# Interface replacements in a nanobody directed at Darcynin

One lysine on a helix of Darcynin, a protein from Pseudomonadota, offered two kinds of chemistry to the starting nanobody: a charged tip for a salt bridge and a long aliphatic stem for packing. The site extended from this helix to a neighboring strand. All structures and binding outcomes described here were computed, and none was measured experimentally.

Target sequence: MTTSVKPIQIELTIFMLVKTMPEWLSFPIDERFRLLREYLEPILKKHAEHVSLRFYDIEFYSARVTDLWMWEASSHHAYELLVEDLRETPFWDRYFAIVEILPGVENAYAKNYDRVALQAS

Starting nanobody: DVQLVESGGGLVQPGGSLRLSCAASGFTIKDYALGWFRQAPGKEREFIGAILPDGDTTFYAVSVKGRFTISRDNSKNTLYLQMNSLRPEDTAVYYCAAAPFFFGIYGNYDYWGQGTLVTVSS

Predicted complex (target, then binder):
């Protein structure tokens, strides 16, 4: 049983479509994890009460992008503060190109028409 | 293979205490982020608390902060949840989870236990 857990008070969901860059691809797997721990983990710890990240691999279905970074945040300000830190790392536009950033609203269609959202479970 | 097994659930009166354990096998928890979640009937699974590999960084849901304490014992390969001042609304199946990299409280977790039932009732 694999179930995704959503934040208690998600106000903002952001889908970042990204593409791995040649430098990232040149690293062996152990180095990739070391870089994640060096640059990304401290940011995720700092912002943990307000922002979480989920990764999805999409390279099998797209030539334009390789990954989706789904950010869930308690507010726009919380997301913006995380992004300020993220932009100071090589993960922003060096190891990964930031191709597109898309905000999303979960189940807006059902809510806007006073209906129960379609459930996959 | 890889397994997480919760234990310690049961029936307890309001105001009581209970300690849950989550034993890991097939991997070493030392470098893993570990979390507790719960799910009451008819509700979505809810985050309870997490503890990072450094042993000092912990997070708690607002609903349990001050009442629940998460801890880990790497030598026993086990995660714990001490629950105090229990309330009827704490009734749920409690799950432990493990992730090799911390993506945030609500990020990806690779391994999940089968759950242990906690019932808080007079």
């Amino acid at each position: 049983m694999t179930t995704s857990v959503k934040p208690i008070q998600i106000e903002l969901t952001i889908f970042m479509l990204v593409k791995t860059m040649p430098e990232w691809l040149s690293f062996p797997i152990d180095e990739r994890f070391r870089l994640l721990r060096e640059y990304l983990e401290p940011i995720l710890k700092k912002h943990a009460e307000h922002v979480s990240l989920r990764f999805y691999d999409i390279e099998f279905y797209s030539a334009r992008v390789t990954d989706l970074w789904m950010w869930e945040a308690s507010s726009h300000h919380a997301y913006e503060l995380l992004v300020e830190d993220l932009r100071e790392t090589p993960f922003w536009d060096r190891y990964f190109a930031i191709v597109e950033i898309l905000p999303g609203v979960e189940n807006a269609y059902a809510k806007n028409y006073d209906r129960v959202a379609l459930q996959a479970s | 293979d890889v397994q997480l097994v919760e234990s310690g659930g049961g029936l307890v009166q309001p105001g009581g205490s209970l300690r849950l354990s989550c034993a890991a096998s097939g991997f070493t928890i030392k470098d893993y982020a570990l979390g507790w979640f719960r799910q009451a009937p008819g509700k979505e699974r809810e985050f309870i608390g997490a503890i990072l590999p450094d042993g000092d960084t912990t997070f708690y849901a607002v609903s349990v902060k001050g009442r629940f304490t998460i801890s880990r014992d790497n030598s026993k390969n086990t995660l714990y949840l001490q629950m105090n001042s229990l309330r009827p609304e704490d009734t749920a199946v409690y799950y432990c989870a493990a992730a090799p990299f911390f993506f945030g409280i609500y990020g990806n977790y690779d391994y999940w236990g089968q759950g242990t039932l906690v019932t808080v009732s007079s």

Residues are numbered sequentially along each chain, without an antibody numbering scheme. The lysine, target Lys45, paired with binder Asp54 in CDR2, while CDR3 spanned helix and strand. Each variant was compared with its parent, the best design at that point.

## Gly104 to Phe and Tyr106 to Phe

Where Gly104 and Tyr106 both became Phe, predicted affinity dropped sharply. Binder Gly104 had lain lightly against target Leu44, Val51 and Ser52, and the variant could not be placed reliably. Because binder Tyr106 had bonded to Ser52 through its backbone, which Phe retains, added bulk at 104 seemed the likelier cause.

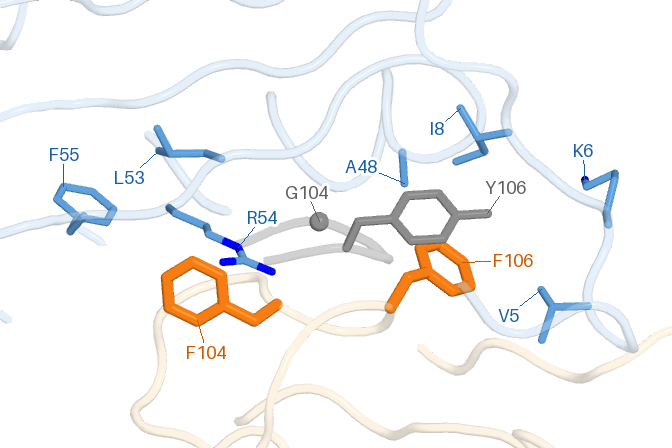
Gly104 to Phe and Tyr106 to Phe near target Ile8, Ala48 and Leu53, with old side chains gray, new ones orange and target residues blue. Only one of the repeated predictions is pictured each time, with dashes for its possible hydrogen bonds; the description keeps to bonds found in a majority of the models.

## Thr57 to Gln and Phe101 to Leu

Computed affinity following Thr57 to Gln and Phe101 to Leu turned out lower. Binder Thr57 had rested on target Lys45, and binder Phe101 on target Leu36, Arg37, Leu40 and Glu41. Leucine may have fitted the helix less well, but no dependable structure emerged, and the glutamine could also have been responsible.

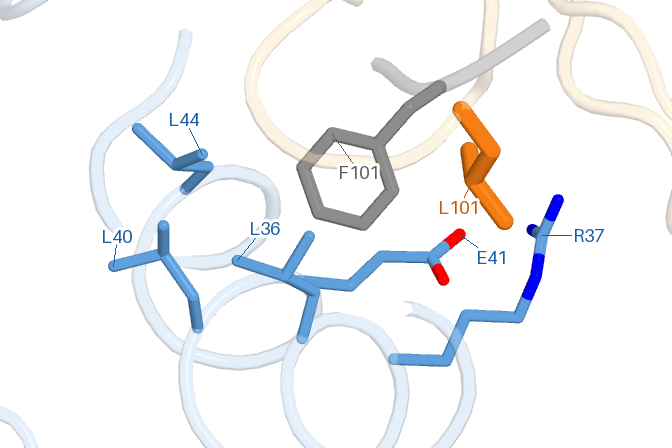
Phe101 to Leu, overlaid on the parent's pose, beside target Leu36, Arg37, Leu40 and Glu41.

## Leu52 to Tyr, Gly104 to Asn and Asn108 to Gln

For the variant combining Leu52 to Tyr, Gly104 to Asn and Asn108 to Gln, predicted affinity fell steeply, leaving its position uncertain. Binder Leu52 had touched target Lys45, while binder Asn108 had lain against target Arg54 and hydrogen-bonded to the Phe55 backbone. Each replacement added size and could have disturbed the fit.

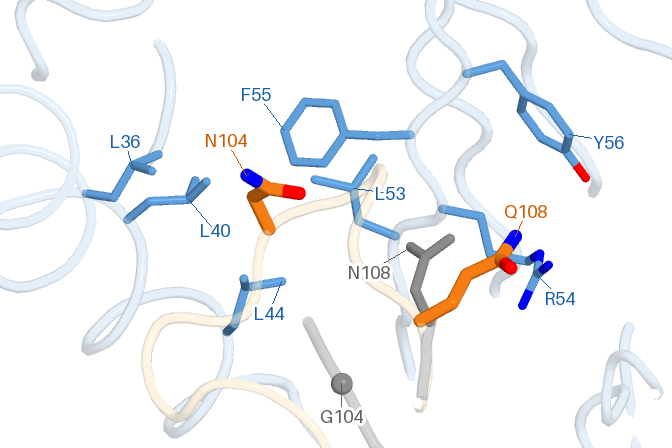
Gly104 to Asn and Asn108 to Gln, overlaid on the parent's pose, near target Leu53, Arg54 and Phe55.

## Phe101 to Tyr and Gly107 to Pro

The expected effect of Phe101 to Tyr with Gly107 to Pro was much weaker binding, without a convincing complex. Binder Gly107 had skimmed target Ser52, Leu53 and Arg54. Proline may have constrained the loop there, or the tyrosine hydroxyl may have suited the partly nonpolar helix poorly.

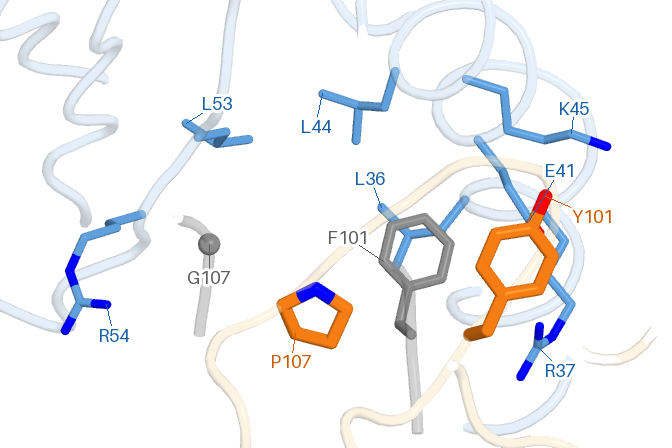
Phe101 to Tyr and Gly107 to Pro, overlaid on the parent's pose, near target Arg37, Glu41 and Arg54.

## Pro100 to Tyr and Phe103 to Tyr

Where Pro100 and Phe103 both became Tyr, modelled affinity was roughly preserved. Binder Tyr100 kept the backbone hydrogen bond to target Arg37 and added packing against it. Binder Tyr103 kept the backbone pairing with target Leu53 and the packing against Leu53 and Phe55, and also reached Leu44. These additions brought no clear benefit, so the parent was retained.

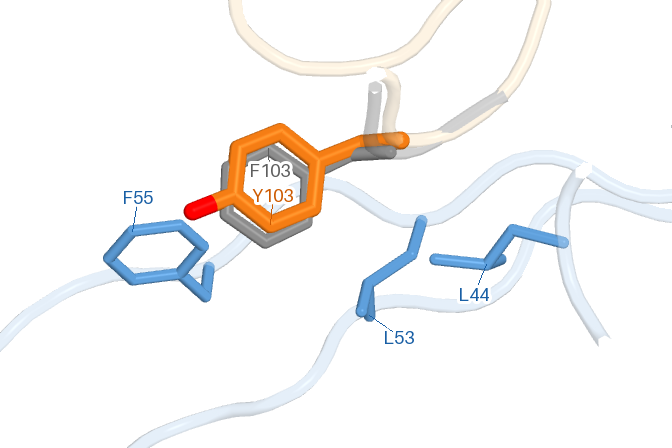
Phe103 to Tyr among target Leu44, Leu53 and Phe55.

## Leu52 to His, Thr57 to Asn and Gly104 to Ala

Predicted affinity following Leu52 to His, Thr57 to Asn and Gly104 to Ala turned out far lower, and the binding mode was unresolved. The more polar CDR2 residues may have packed poorly along target Lys45, or even a methyl group at binder position 104 may have crowded the loop.

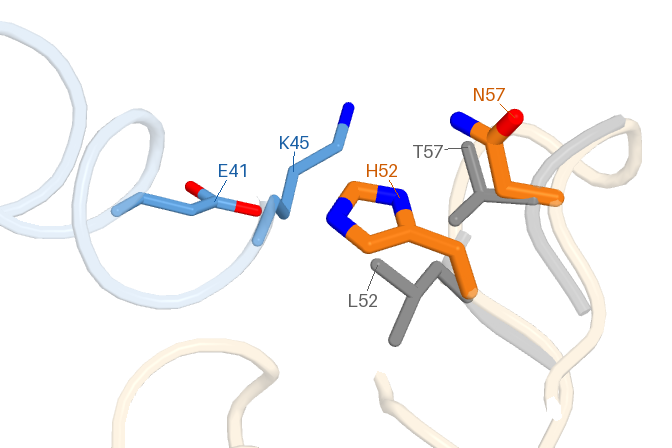
Leu52 to His and Thr57 to Asn, overlaid on the parent's pose, beside target Glu41 and Lys45.

## Pro100 to Asp and Phe101 to Tyr

For the Pro100 to Asp and Phe101 to Tyr variant, computed affinity fell far below the parent's. Although aspartate might have paired with target Arg37, no reliable arrangement appeared. Proline had already been replaced without evident cost, which suggested the new charge or binder Tyr101 as the difficulty.

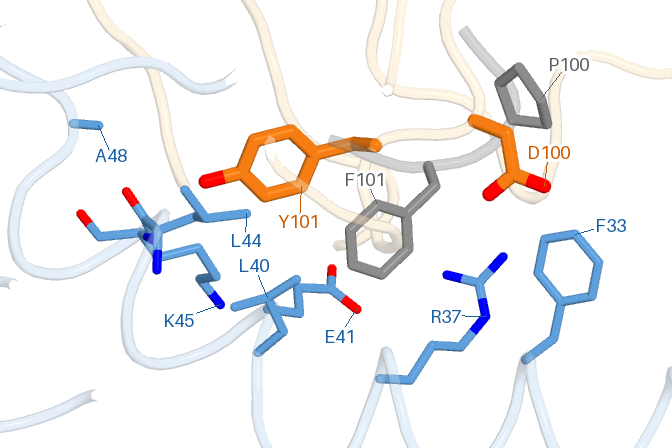
Pro100 to Asp and Phe101 to Tyr, overlaid on the parent's pose, near target Phe33, Arg37 and Glu41.

## Phe101 to His, Phe103 to Leu and Tyr106 to Val

The predicted effect of Phe101 to His, Phe103 to Leu and Tyr106 to Val was much weaker binding, with no trustworthy placement. Histidine brought polarity toward target Leu36 and Leu40, and the other replacements removed aromatic rings near the target strand. Their individual effects could not be separated.

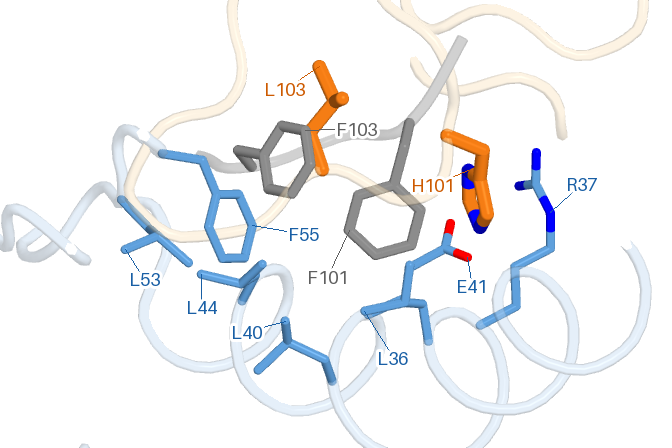
Phe101 to His and Phe103 to Leu, overlaid on the parent's pose, near target Leu36, Leu40, Leu53 and Phe55.

## Phe103 to Trp and Gly104 to Asn

Where Phe103 to Trp and Gly104 to Asn were made, expected affinity dropped markedly and the interface became uncertain. Enlarging adjacent binder residues may have disrupted the backbone pairing between position 103 and target Leu53.

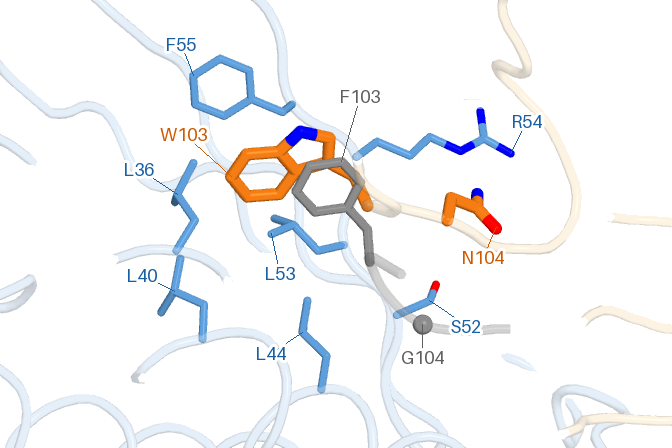
Phe103 to Trp and Gly104 to Asn near target Leu44, Ser52, Leu53 and Phe55.

## Phe101 to Ile, Phe102 to Trp and Ile105 to Pro

Modelled affinity following Phe101 to Ile, Phe102 to Trp and Ile105 to Pro turned out higher, and this variant became the parent. Binder Ile101 exchanged target Leu40 for Phe33, while binder Phe103 picked up Leu40. Binder Trp102 stayed against target Lys45 and Ala48, lost Leu44 and gained a backbone hydrogen bond to Glu41.

Binder Pro105, lacking an amide hydrogen, gave up the bond to target Ser52 but kept Ala48 and reached Val5. Binder Phe47 also met Val5, although binder Thr57 no longer packed against Lys45. Proline may have stiffened the loop favorably, but the gain belonged to the combination.

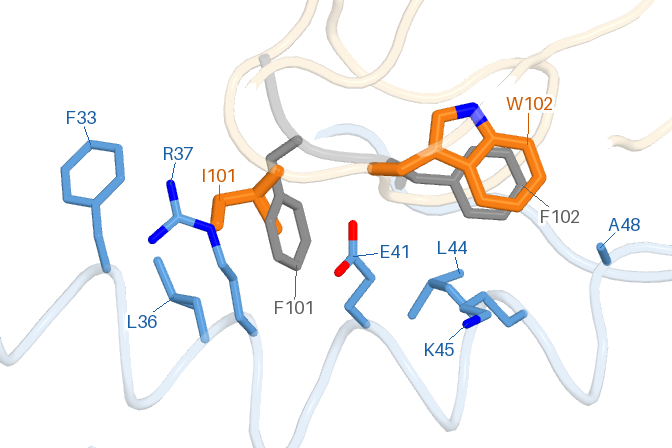
Phe101 to Ile and Phe102 to Trp along target Phe33, Arg37, Glu41, Lys45 and Ala48.

## Thr57 to Val, Trp102 to Tyr and Pro105 to Ser

For the variant carrying Thr57 to Val, Trp102 to Tyr and Pro105 to Ser, predicted affinity fell sharply, and no credible complex formed. Binder Thr57 had touched target Met1 in the parent. Serine may have sacrificed proline's rigidity and its nonpolar contact with target Val5 and Ala48, though either accompanying replacement could have contributed.

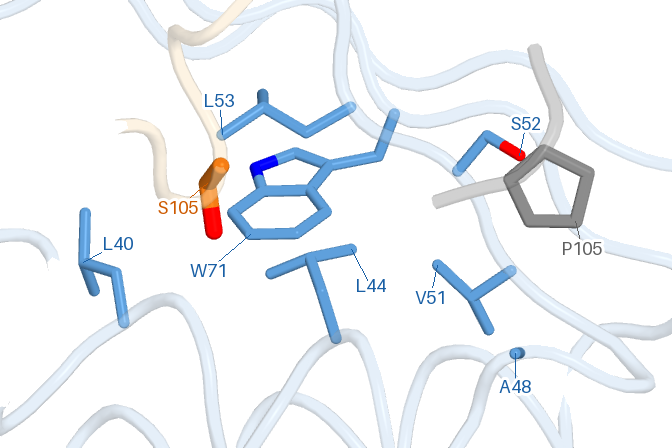
Pro105 to Ser, overlaid on the parent's pose, near target Ala48, Val51 and Ser52.

## Trp102 to Phe and Phe103 to Leu

The expected effect of Trp102 to Phe with Phe103 to Leu was stronger binding, and both were carried forward. Binder Phe102 kept tryptophan's contacts and added packing against target Glu41. Binder Leu103 released target Leu40 but held Leu44, Leu53 and Phe55, along with the backbone pairing. Binder Asn108 lost its packing against Phe55.

The smaller side chains may have seated more comfortably between helix and strand. Leu103 had also appeared in a much poorer variant, alongside His101 and Val106, so that result had not reflected a general intolerance of leucine.

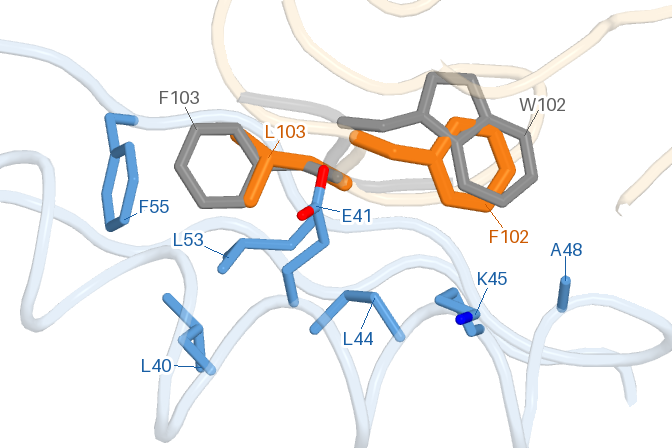
Trp102 to Phe and Phe103 to Leu among target Glu41, Leu44, Lys45, Leu53 and Phe55.

## Thr57 to Trp, Phe102 to His and Pro105 to Asn

Where Thr57 to Trp, Phe102 to His and Pro105 to Asn were made, computed affinity declined steeply, with no secure orientation. Polar residues replaced two hydrophobic neighbors of target Ala48, plausibly weakening that patch. Tryptophan also added bulk where binder Thr57 had only grazed target Met1 and Lys45.

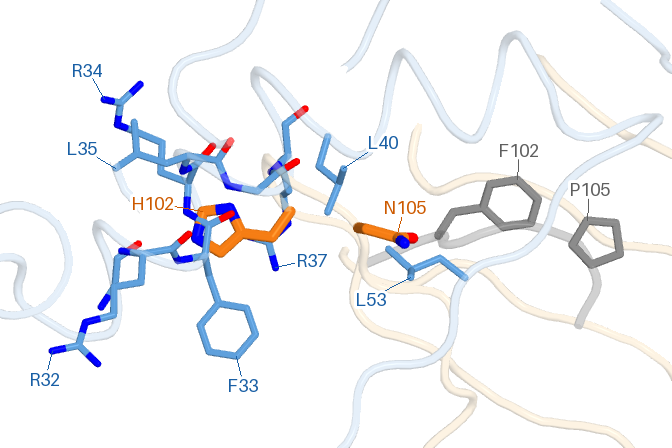
Phe102 to His and Pro105 to Asn, overlaid on the parent's pose, with target Phe33, Leu36, Arg37 and Leu40.

## Ile101 to Tyr, Gly104 to Val and Asn108 to Tyr

Predicted affinity following Ile101 to Tyr, Gly104 to Val and Asn108 to Tyr turned out far lower, and contacts could not be assigned. Tyrosine at 101 and side chains at 104 had each accompanied large losses before. Replacing binder Asn108 may also have removed its hydrogen bond to target Phe55.

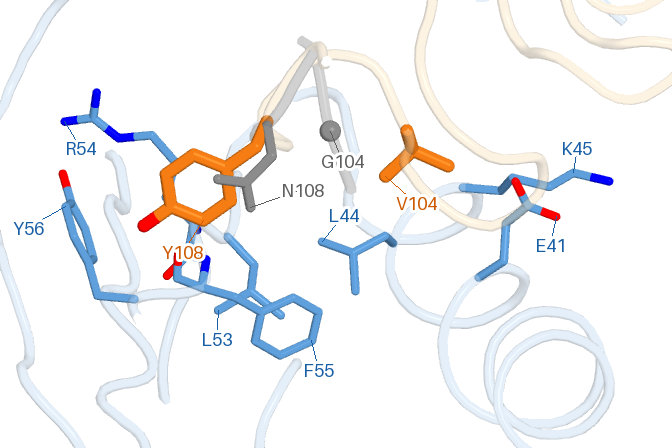
Gly104 to Val and Asn108 to Tyr, overlaid on the parent's pose, near target Leu44, Arg54 and Phe55.

## Ile101 to Phe and Tyr106 to Asn

For the Ile101 to Phe and Tyr106 to Asn variant, modelled affinity fell greatly. Binder Phe101 kept target Phe33 and Arg37 but traded Glu41 for Leu36. Binder Asn106 preserved the backbone bond to target Ser52 but lost Ile8. Binder Pro105 shifted from target Val5 to Ile8, and binder Lys65 lost its hydrogen bond to target Ser4, suggesting a loosened hold on the target's N-terminal segment.

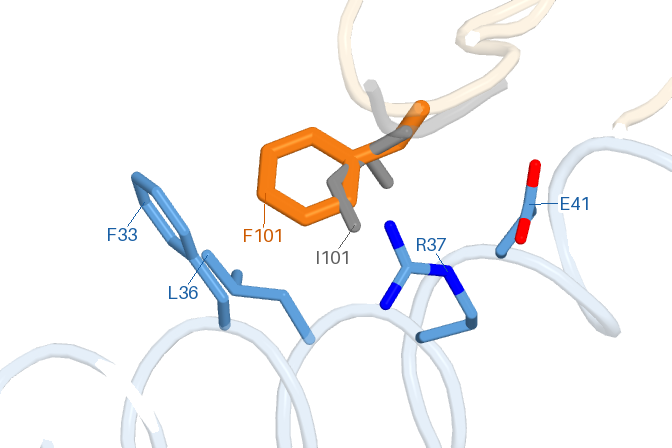
Ile101 to Phe beside target Phe33, Leu36, Arg37 and Glu41.

## The resulting design and the preferences of the site

The best design came from Trp102 to Phe with Phe103 to Leu. It differed from the start by Phe101 to Ile, Phe103 to Leu and Ile105 to Pro, and was predicted to bind far better, through an interface modelled with moderate confidence.

Final nanobody: DVQLVESGGGLVQPGGSLRLSCAASGFTIKDYALGWFRQAPGKEREFIGAILPDGDTTFYAVSVKGRFTISRDNSKNTLYLQMNSLRPEDTAVYYCAAAPIFLGPYGNYDYWGQGTLVTVSS

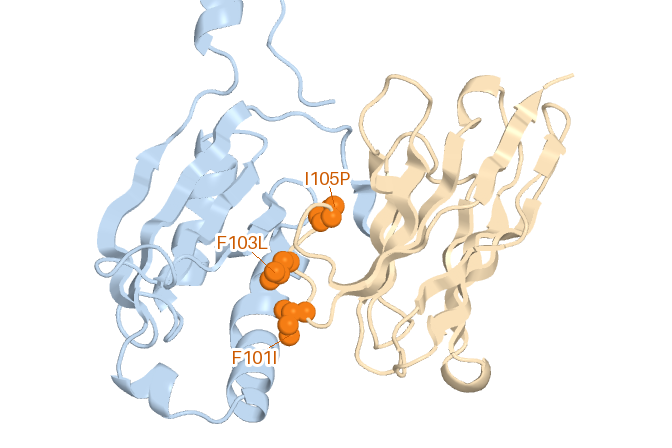
The final complex, with the target pale blue, the binder pale orange and side chains differing from the start as orange spheres.

The predictions favored a compact, hydrophobic CDR3 on the binder: Ile101 against target Phe33, Arg37 and Glu41; Phe102 against Glu41, Lys45 and Ala48; Leu103 among Leu44, Leu53 and Phe55; and Pro105 against Val5 and Ala48. Binder Tyr106 supplied a ring for target Ile8, and binder Asn108 a short amide for the Phe55 backbone. Outside CDR3, binder Leu52 met target Lys45, while binder Asp56, Thr58, Tyr60 and Val62 paired backbone to backbone with the target's N-terminal strand.

The predictions disfavored every variant that gave binder position 104 a side chain, placed Tyr or His at 101 or 102, made 105 polar, or replaced Leu52, Thr57, Tyr106 or Asn108. Because these replacements always came with others, each caution remains an inference. Overall, the site favored moderately sized nonpolar side chains around a retained Gly104 over added bulk or polarity.